The starting design was an antibody Fv, a paired VH and VL, set against the strands, loops and C-terminal tail of a Bacteroidota protein annotated as ammonia monooxygenase.

Target, possibly one domain of the protein: MTKFHEIKEGVFVFHCPGCNEIHIVDSRWTFNENVNTPTISPSLLVRYRHPKGHSNKNPAPLGYSGEYVEEVCHSFIKDGAIQFLPDCTHKMAGTTVDIPDFETLHPDWKDL

Starting design: VH: EVQLVQSGAEVKKPGASVKVSCKASGYNLSYYFLYWVRQAPGQGLEWIGEILGFFGEANFNEKFKSRATLTVDTSTSTAYLELSSLRSEDTAVYYCARTVRHDYWGQGTLVTVSS VL: DIQMTQSPSSLSASVGDRVTITCKASQNVNKLLAWFQQKPGKAPKGLIRSASLLYSGVPSRFSGSGSGTDFTLTISSLQPEDFATYYCQQSFIWTLTFGQGTKVEIK

Predicted structure:
Amino acid sequence: MTKFHEIKEGVFVFHCPGCNEIHIVDSRWTFNENVNTPTISPSLLVRYRHPKGHSNKNPAPLGYSGEYVEEVCHSFIKDGAIQFLPDCTHKMAGTTVDIPDFETLHPDWKDL
Amino acid sequence: EVQLVQSGAEVKKPGASVKVSCKASGYNLSYYFLYWVRQAPGQGLEWIGEILGFFGEANFNEKFKSRATLTVDTSTSTAYLELSSLRSEDTAVYYCARTVRHDYWGQGTLVTVSS
Amino acid sequence: DIQMTQSPSSLSASVGDRVTITCKASQNVNKLLAWFQQKPGKAPKGLIRSASLLYSGVPSRFSGSGSGTDFTLTISSLQPEDFATYYCQQSFIWTLTFGQGTKVEIK
């Protein structure tokens, strides 16, 4: 099973269970080269903004001028688990969970 | 069978633009980086840039960043390289490729730039 | 900007010879190094990725080794169909750079 899915040499995607989104790790991180039980260093910090109450699945109307919120996902990835730091804005802040199998959650990404 | 099939040869004048297509069959351009390389006559390989359809963003060799545009049309499974402000030194064979995990190359497109 | 330097620029060898081509990076590229073969008038063909992993269908006489800045492609017993130009390519941190190429001629 594969937790890190390679999209080009040295660049991987995984499903973040805290954000319920795909995150990218590239060759800036030290990686133990094990896609089944990945460890990277240093921590992974992901920041993004979106219109309040909207998402990629429920996008804001064209020309949206309302409030934006910033999301933070800050984590350590070790031995195939993701440890979320307390500064995460999602509900898994401060917890450690297994990273799910990527191709099971994202079957369209399977190599044909 | 996976194939990358490129558009035919082009002859252009200096200052014009060219748009080379790369049609993929047998796999999805949205989910793996496709990169573009060129080779001038008698010369080595030169990377131009790369694109991933899923994220929609391209990375470029700084040499080409101001003149190159990369796009993917997922509905037709086709990637495009557009190079503007052509010069004679842009004469080359242009290739598209995906080489992560599998080695797929287009057949090449000769672009000749001459007055 | 990461520069890749291949040695030698060209060589001549006989069928059956062991051939070694080196590639040196101007800075650490980890194992993000690939080798390609190109014959006149043809697209490049991938041989090795991640320094040492063969692409499917590549004969076992081809092998790669190295990490960091120094890499080697070896052909253990040169065959007539191995006449070609060989390129290394690094893919570290969102950039790709090819070496200058090594032309292998069969005597």

Residues are numbered sequentially along each chain, without an antibody numbering scheme. All structures and binding effects were computed, and none was tested by experiment.

At the center, VH F33 formed a backbone hydrogen bond with target I7, VH V100 lay along target E6 to K8, and VH E50 paired with the charge of K8. VH Y31 and Y32 met the short target helix at D108 and W109, while VH R98 and R101 formed salt bridges with target D111. VH F54 and F55 covered target I22, I24 and W109. VL faced the target loops around E9 and D26 to R28. Each trial was compared with the baseline, the best design up to that point.

Trial 1 made three VH mutations: Y to T at position 31, E to Q at position 50 and V to E at position 100. The variant ranked far lower, and the model could not place it reliably. VH Q50 lacked the charge that had paired with target K8, and VH E100 would have brought an acid near target E6 and E9. Either could have contributed, as could losing the ring against target W109.

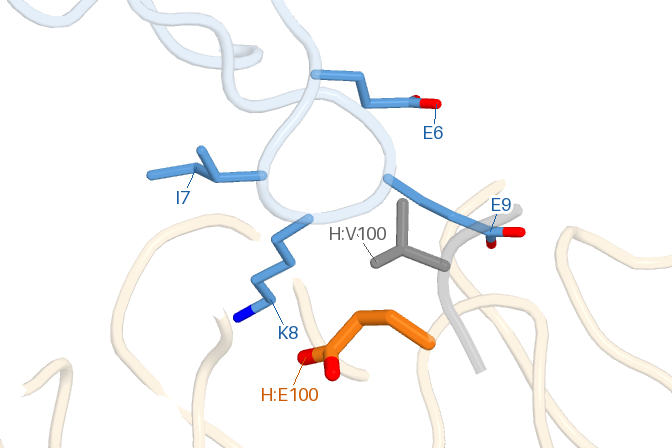
VH V to E at position 100 beside target E6 to E9, with the old side chain gray, the new one orange and target residues blue. Here and below, any dashes link polar atoms that lie close in one sampled model; some don't hold up in repeat predictions, and the text doesn't count them.

Trial 2 changed Y to F at position 31 of VH and left predicted binding about the same. Both rings rested on target D108 and W109, suggesting that the hydroxyl added little here. The starting design remained the baseline.

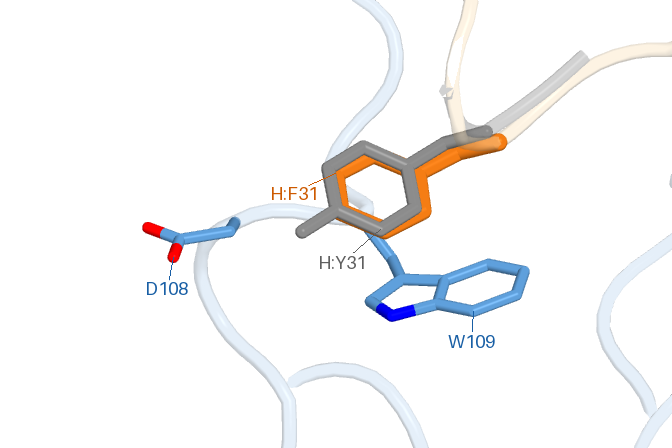
VH Y to F at position 31, with target D108 and W109.

Trial 3 combined R to F at position 101 of VH with R to P at position 49 and Y to F at position 55 of VL. These were predicted to weaken binding greatly, and no dependable pose emerged. VH R101 had paired with target D111 and VL R49 had touched target E9, which VL Y55 only grazed. Removing positive charges from an acidic surface was a plausible cause, though proline might also have strained the framework.

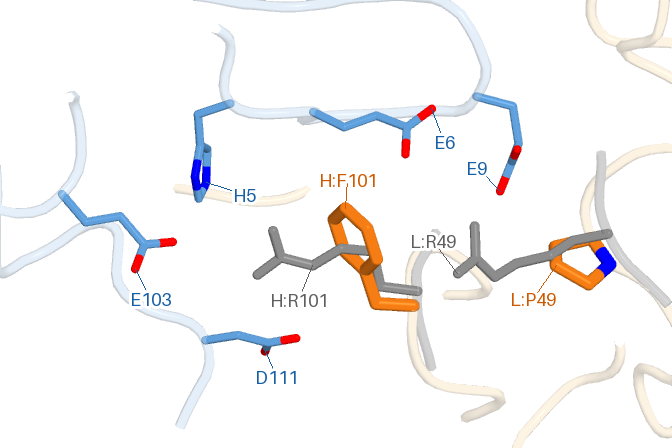
VH R to F at position 101 and VL R to P at position 49, overlaid on the earlier pose near target E6, E9 and D111.

Trial 4, N to I at position 28 of VH, was predicted to strengthen binding. The asparagine had made no lasting contact, whereas isoleucine settled against target D108. VH Y31 also gained a hydrogen bond to D108, and VH L52 reached target I7, so the branched side chain may have helped seat the loops. This became the baseline.

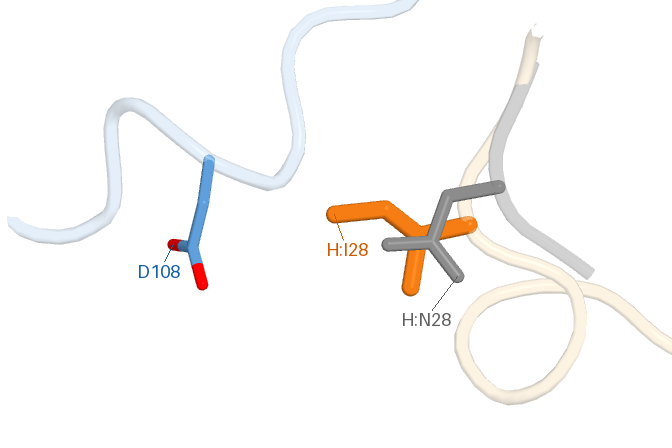
VH N to I at position 28, next to target D108.

Trial 5 changed Y to K at position 31 of VH, which was expected to hurt. Lysine formed a salt bridge with target D108 and still touched W109, but gave up the tyrosine's packing and hydrogen bond with D108. An exposed charge pair competes with water and probably did not repay that loss.

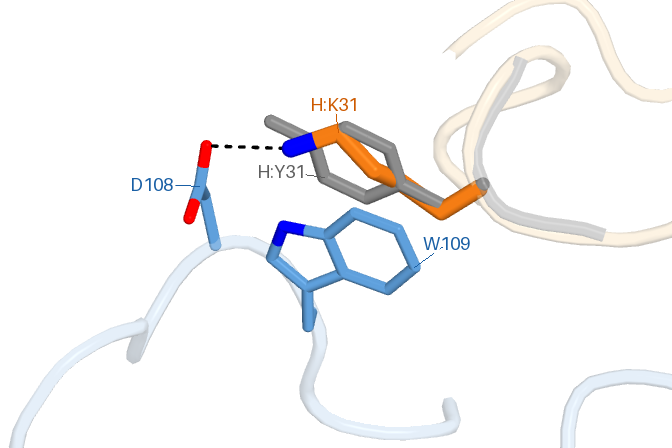
VH Y to K at position 31, facing target D108 and W109.

In trial 6, R to L at position 49 of VL made the design much less likely to bind, by the model. In the baseline, this framework arginine lay against target E9 and formed a salt bridge with it. Leucine could offer no such charge, and the variant's placement was too uncertain to define new contacts.

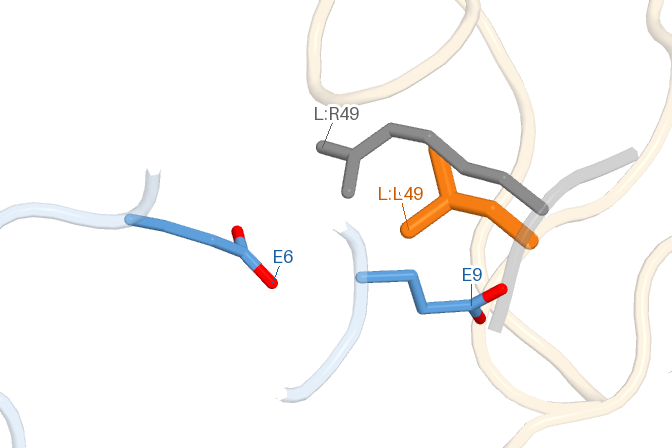
VL R to L at position 49, near target E6 and E9.

Trial 7, R to Y at position 49 of VL, ranked far lower. Tyrosine only brushed target E9, and VH Y31 lost its hydrogen bond to target D108. New contacts with target L112 did not compensate. Since neither leucine nor a polar ring could stand in, arginine's charge and reach seemed to matter.

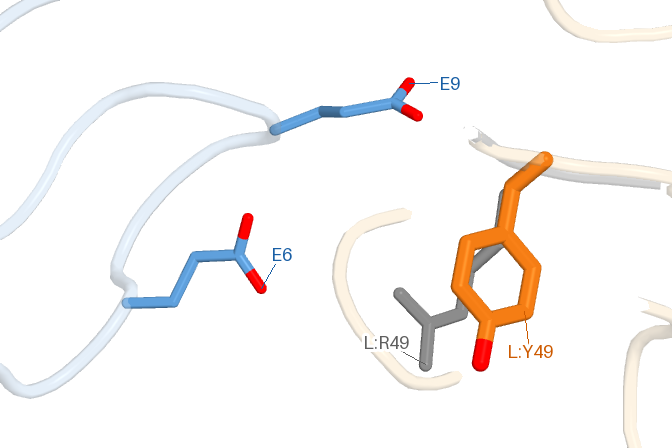
VL R to Y at position 49, with target E6 and E9.

Trial 8 paired L to I at position 29 with F to V at position 33, both in VH, and was expected to help. Neither residue at VH 29 held a contact with the target. VH V33 kept the backbone hydrogen bond to target I7 and the packing on K8, but no longer packed against I7, while VL W94 regained a contact with K8 lost in trial 4. The smaller side chain may have eased crowding, although the two effects could not be separated. Both mutations were carried forward.

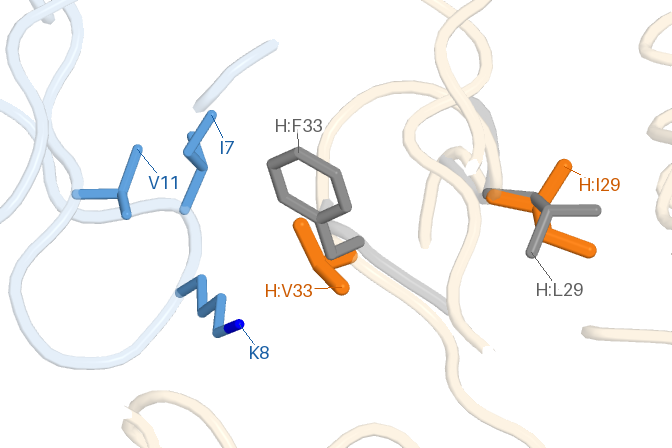
VH F to V at position 33 and L to I at position 29, with target I7, K8 and V11.

Trial 9 introduced Y to L at position 31 and F to M at position 55 of VH, plus S to Y at position 50 of VL. Binding was predicted to weaken. VL Y50 exchanged a hydrogen bond to target E9 for bonds to E6 and the G10 backbone. However, VH L31 lost target D108, VH M55 lost target V13, and VH F54 left target I22. The lost packing may have outweighed the polar gains.

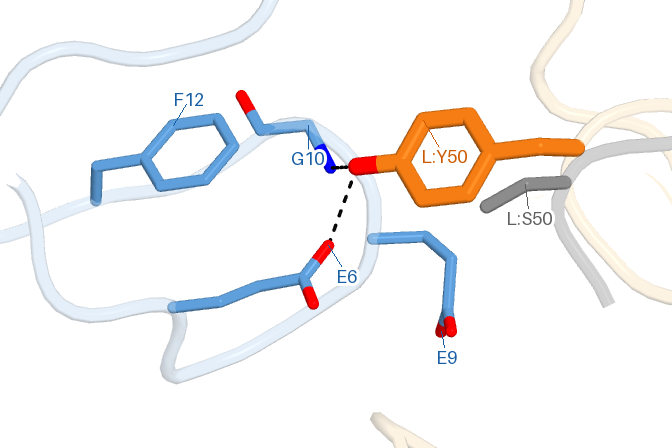
VL S to Y at position 50, among target E6, E9, G10 and F12.

Trial 10 changed V to Y at position 33 and V to T at position 100 of VH, and I to L at position 93 of VL. It ranked far below the baseline. VH Y33 restored packing on target I7, but VL W94 again lost target K8, consistent with crowding by a ring. VH T100 lost target E6, and VL L93 only skimmed target S27, without the earlier backbone hydrogen bonds or R28 contact. No single mutation could be blamed.

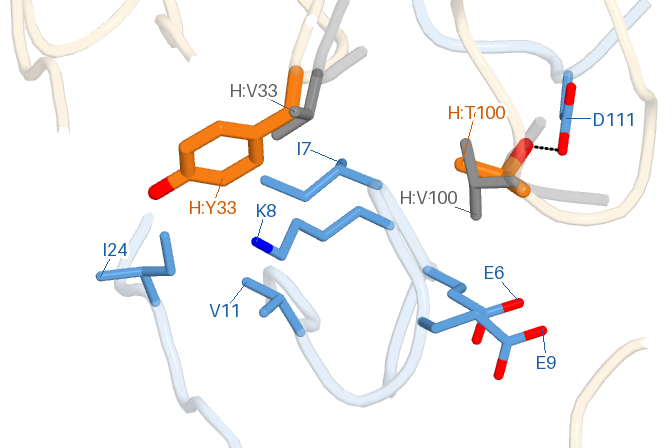
VH V to T at position 100 and V to Y at position 33, along target E6 to E9.

Trial 11, F to E at position 54 and F to I at position 55 of VH, was expected to hurt considerably. VH E54 kept target W109 but lost I22, and VH I55 kept target I24 but lost V13. Hydrogen bonds to the target helix also disappeared. This hydrophobic patch probably suited broad rings better than a charge and a smaller branched side chain.

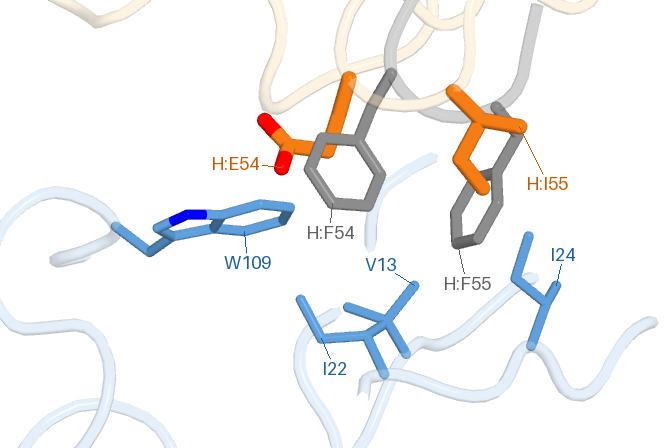
VH F to E at position 54 and F to I at position 55, with target V13, I22, I24 and W109.

Trial 12 combined I to V at position 28 and L to Y at position 52 of VH with F to Y at position 92 of VL. It ranked about level with the baseline and was not kept. VH V28 fell short of target D108, VH Y52 touched target I24 instead of I7, and VL Y92 stayed on target S27. Small gains and losses may have cancelled.

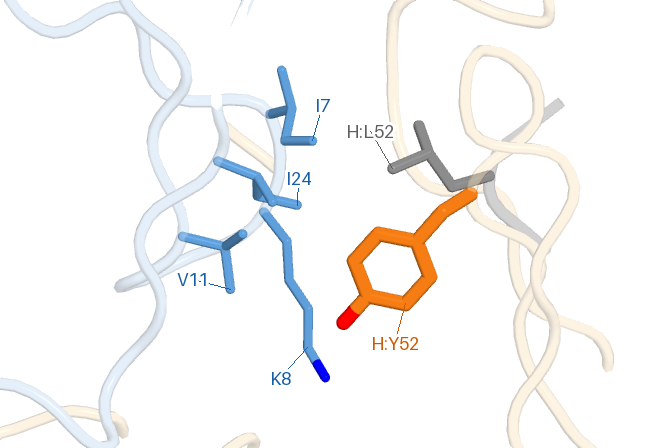
VH L to Y at position 52, near target I7, K8, V11 and I24.

Trial 13 made two VL mutations, R to Y at position 49 and W to F at position 94. By the model, binding became much less likely. VL Y49 touched target E9 but lacked the salt bridges that arginine by then made with E6 and E9. VL W94 had covered target K8, V11, I24 and D26 and hydrogen-bonded to D26. Phenylalanine, smaller and without a donor, scarcely reached K8 and D26. Given trial 7, its own cost remained uncertain.

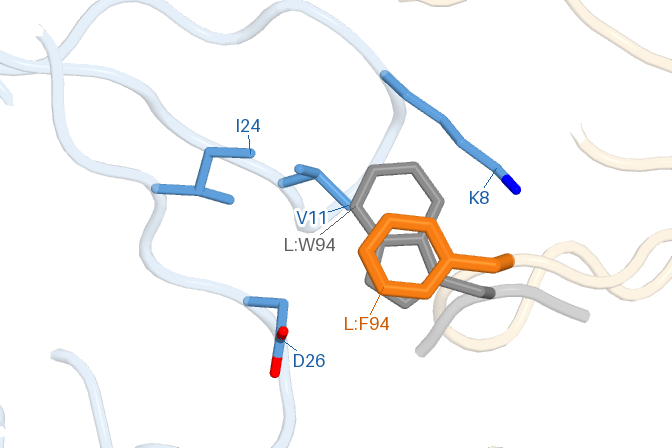
VL W to F at position 94, beside target K8, V11, I24 and D26.

Trial 14 changed E to I at position 57 and Y to F at position 104 of VH, along with I to L at position 93 of VL. Together they were predicted to strengthen binding, and they entered the baseline. VH I57 lightly touched target I24, where glutamate had made no lasting contact, and VH 104 stayed at the fringe of target L112. VL L93 kept its backbone bond to target S27 and packing on R28, but lost the bond to K8. These contacts did not readily explain the gain. It may have arisen elsewhere: VH Y35 gained hydrogen bonds to target K8 and E9, and VH V2 met target L112, although VL S50 let go of E9.

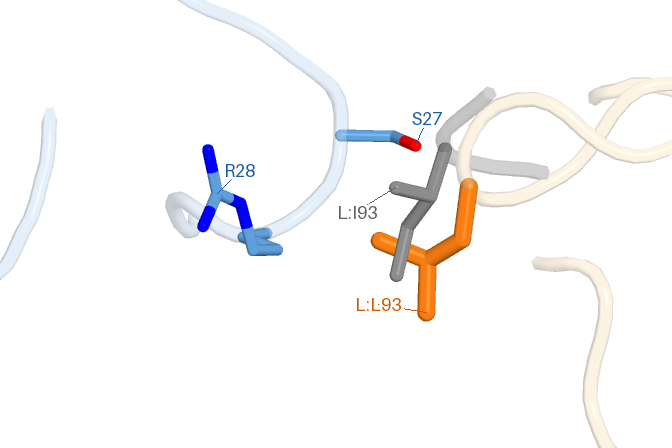
VL I to L at position 93, with target S27 and R28.

Trial 15 made three VH mutations: V to L at position 33, F to A at position 55 and R to Q at position 101. The variant ranked lower. VH L33 added packing on target I7, but VH A55 lost the ring's contacts with target I7, V13 and I24. VH Q101 hydrogen-bonded to target E6 in place of the salt bridge with D111. Either loss could have accounted for the decline.

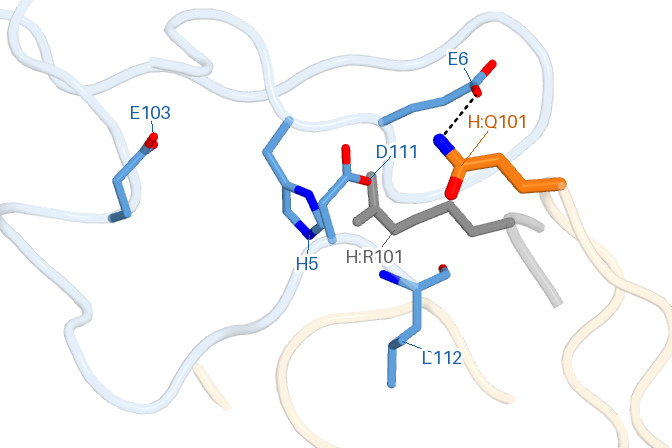
VH R to Q at position 101, near target H5, E6 and D111.

Trial 16, Y to N at position 31 of VH, was expected neither to help nor to hurt, and the baseline stood. Asparagine gave up packing on target D108 but hydrogen-bonded to its backbone and still touched W109, so a ring appeared dispensable here.

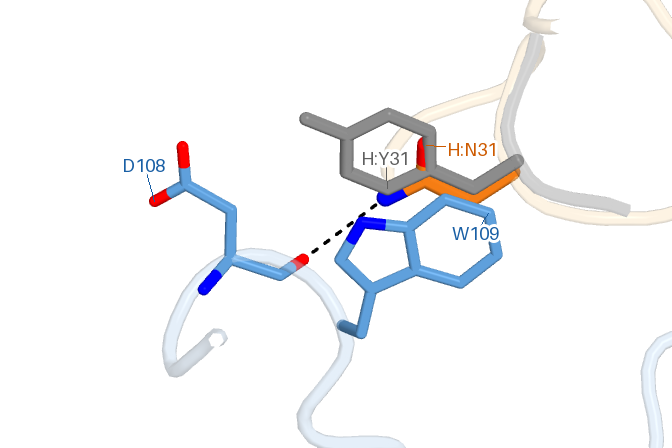
VH Y to N at position 31, beside target D108 and W109.

The best design overall came from trial 14. It carried VH I28, I29, V33, I57 and F104 with VL L93, ranked far higher than the start, and had a confidently predicted interface.

Final design: VH: EVQLVQSGAEVKKPGASVKVSCKASGYIISYYVLYWVRQAPGQGLEWIGEILGFFGIANFNEKFKSRATLTVDTSTSTAYLELSSLRSEDTAVYYCARTVRHDFWGQGTLVTVSS VL: DIQMTQSPSSLSASVGDRVTITCKASQNVNKLLAWFQQKPGKAPKGLIRSASLLYSGVPSRFSGSGSGTDFTLTISSLQPEDFATYYCQQSFLWTLTFGQGTKVEIK

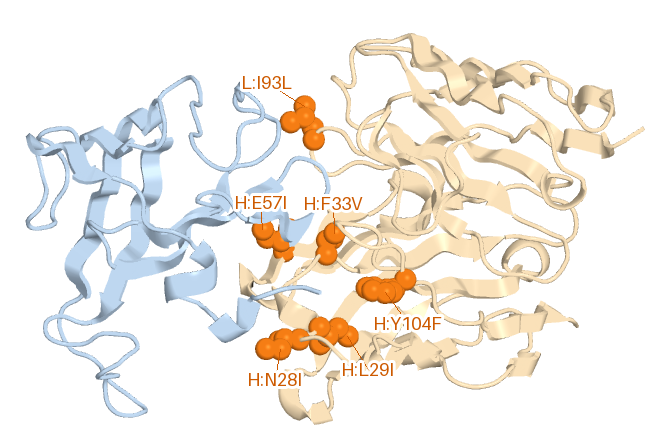
The final complex, with the target pale blue, the binder pale orange and side chains that differ from the start as orange spheres.

The predictions favored a binder centered on the target strand from E6 to K8, with a backbone hydrogen bond from VH 33, valine at VH 100, an acid at VH 50 and a hydrogen-bonding tyrosine at VH 35. Around this center they favored aromatic rings at VH 54 and 55 over the hydrophobic patch, tryptophan at VL 94 beside target D26, and arginines at VH 98 and 101 toward target D111. These preferences, like that for a compact residue at VH 33, rested on contacts or combined mutations.

Single mutations supported isoleucine at VH 28 and arginine at VL 49, although that arginine was not among the final design's steady contacts. VH 31 accepted tyrosine, phenylalanine or asparagine. The predictions argued against lysine there, against leucine or tyrosine at VL 49, and against combinations that removed salt bridges or put small or charged side chains on the target's hydrophobic patch.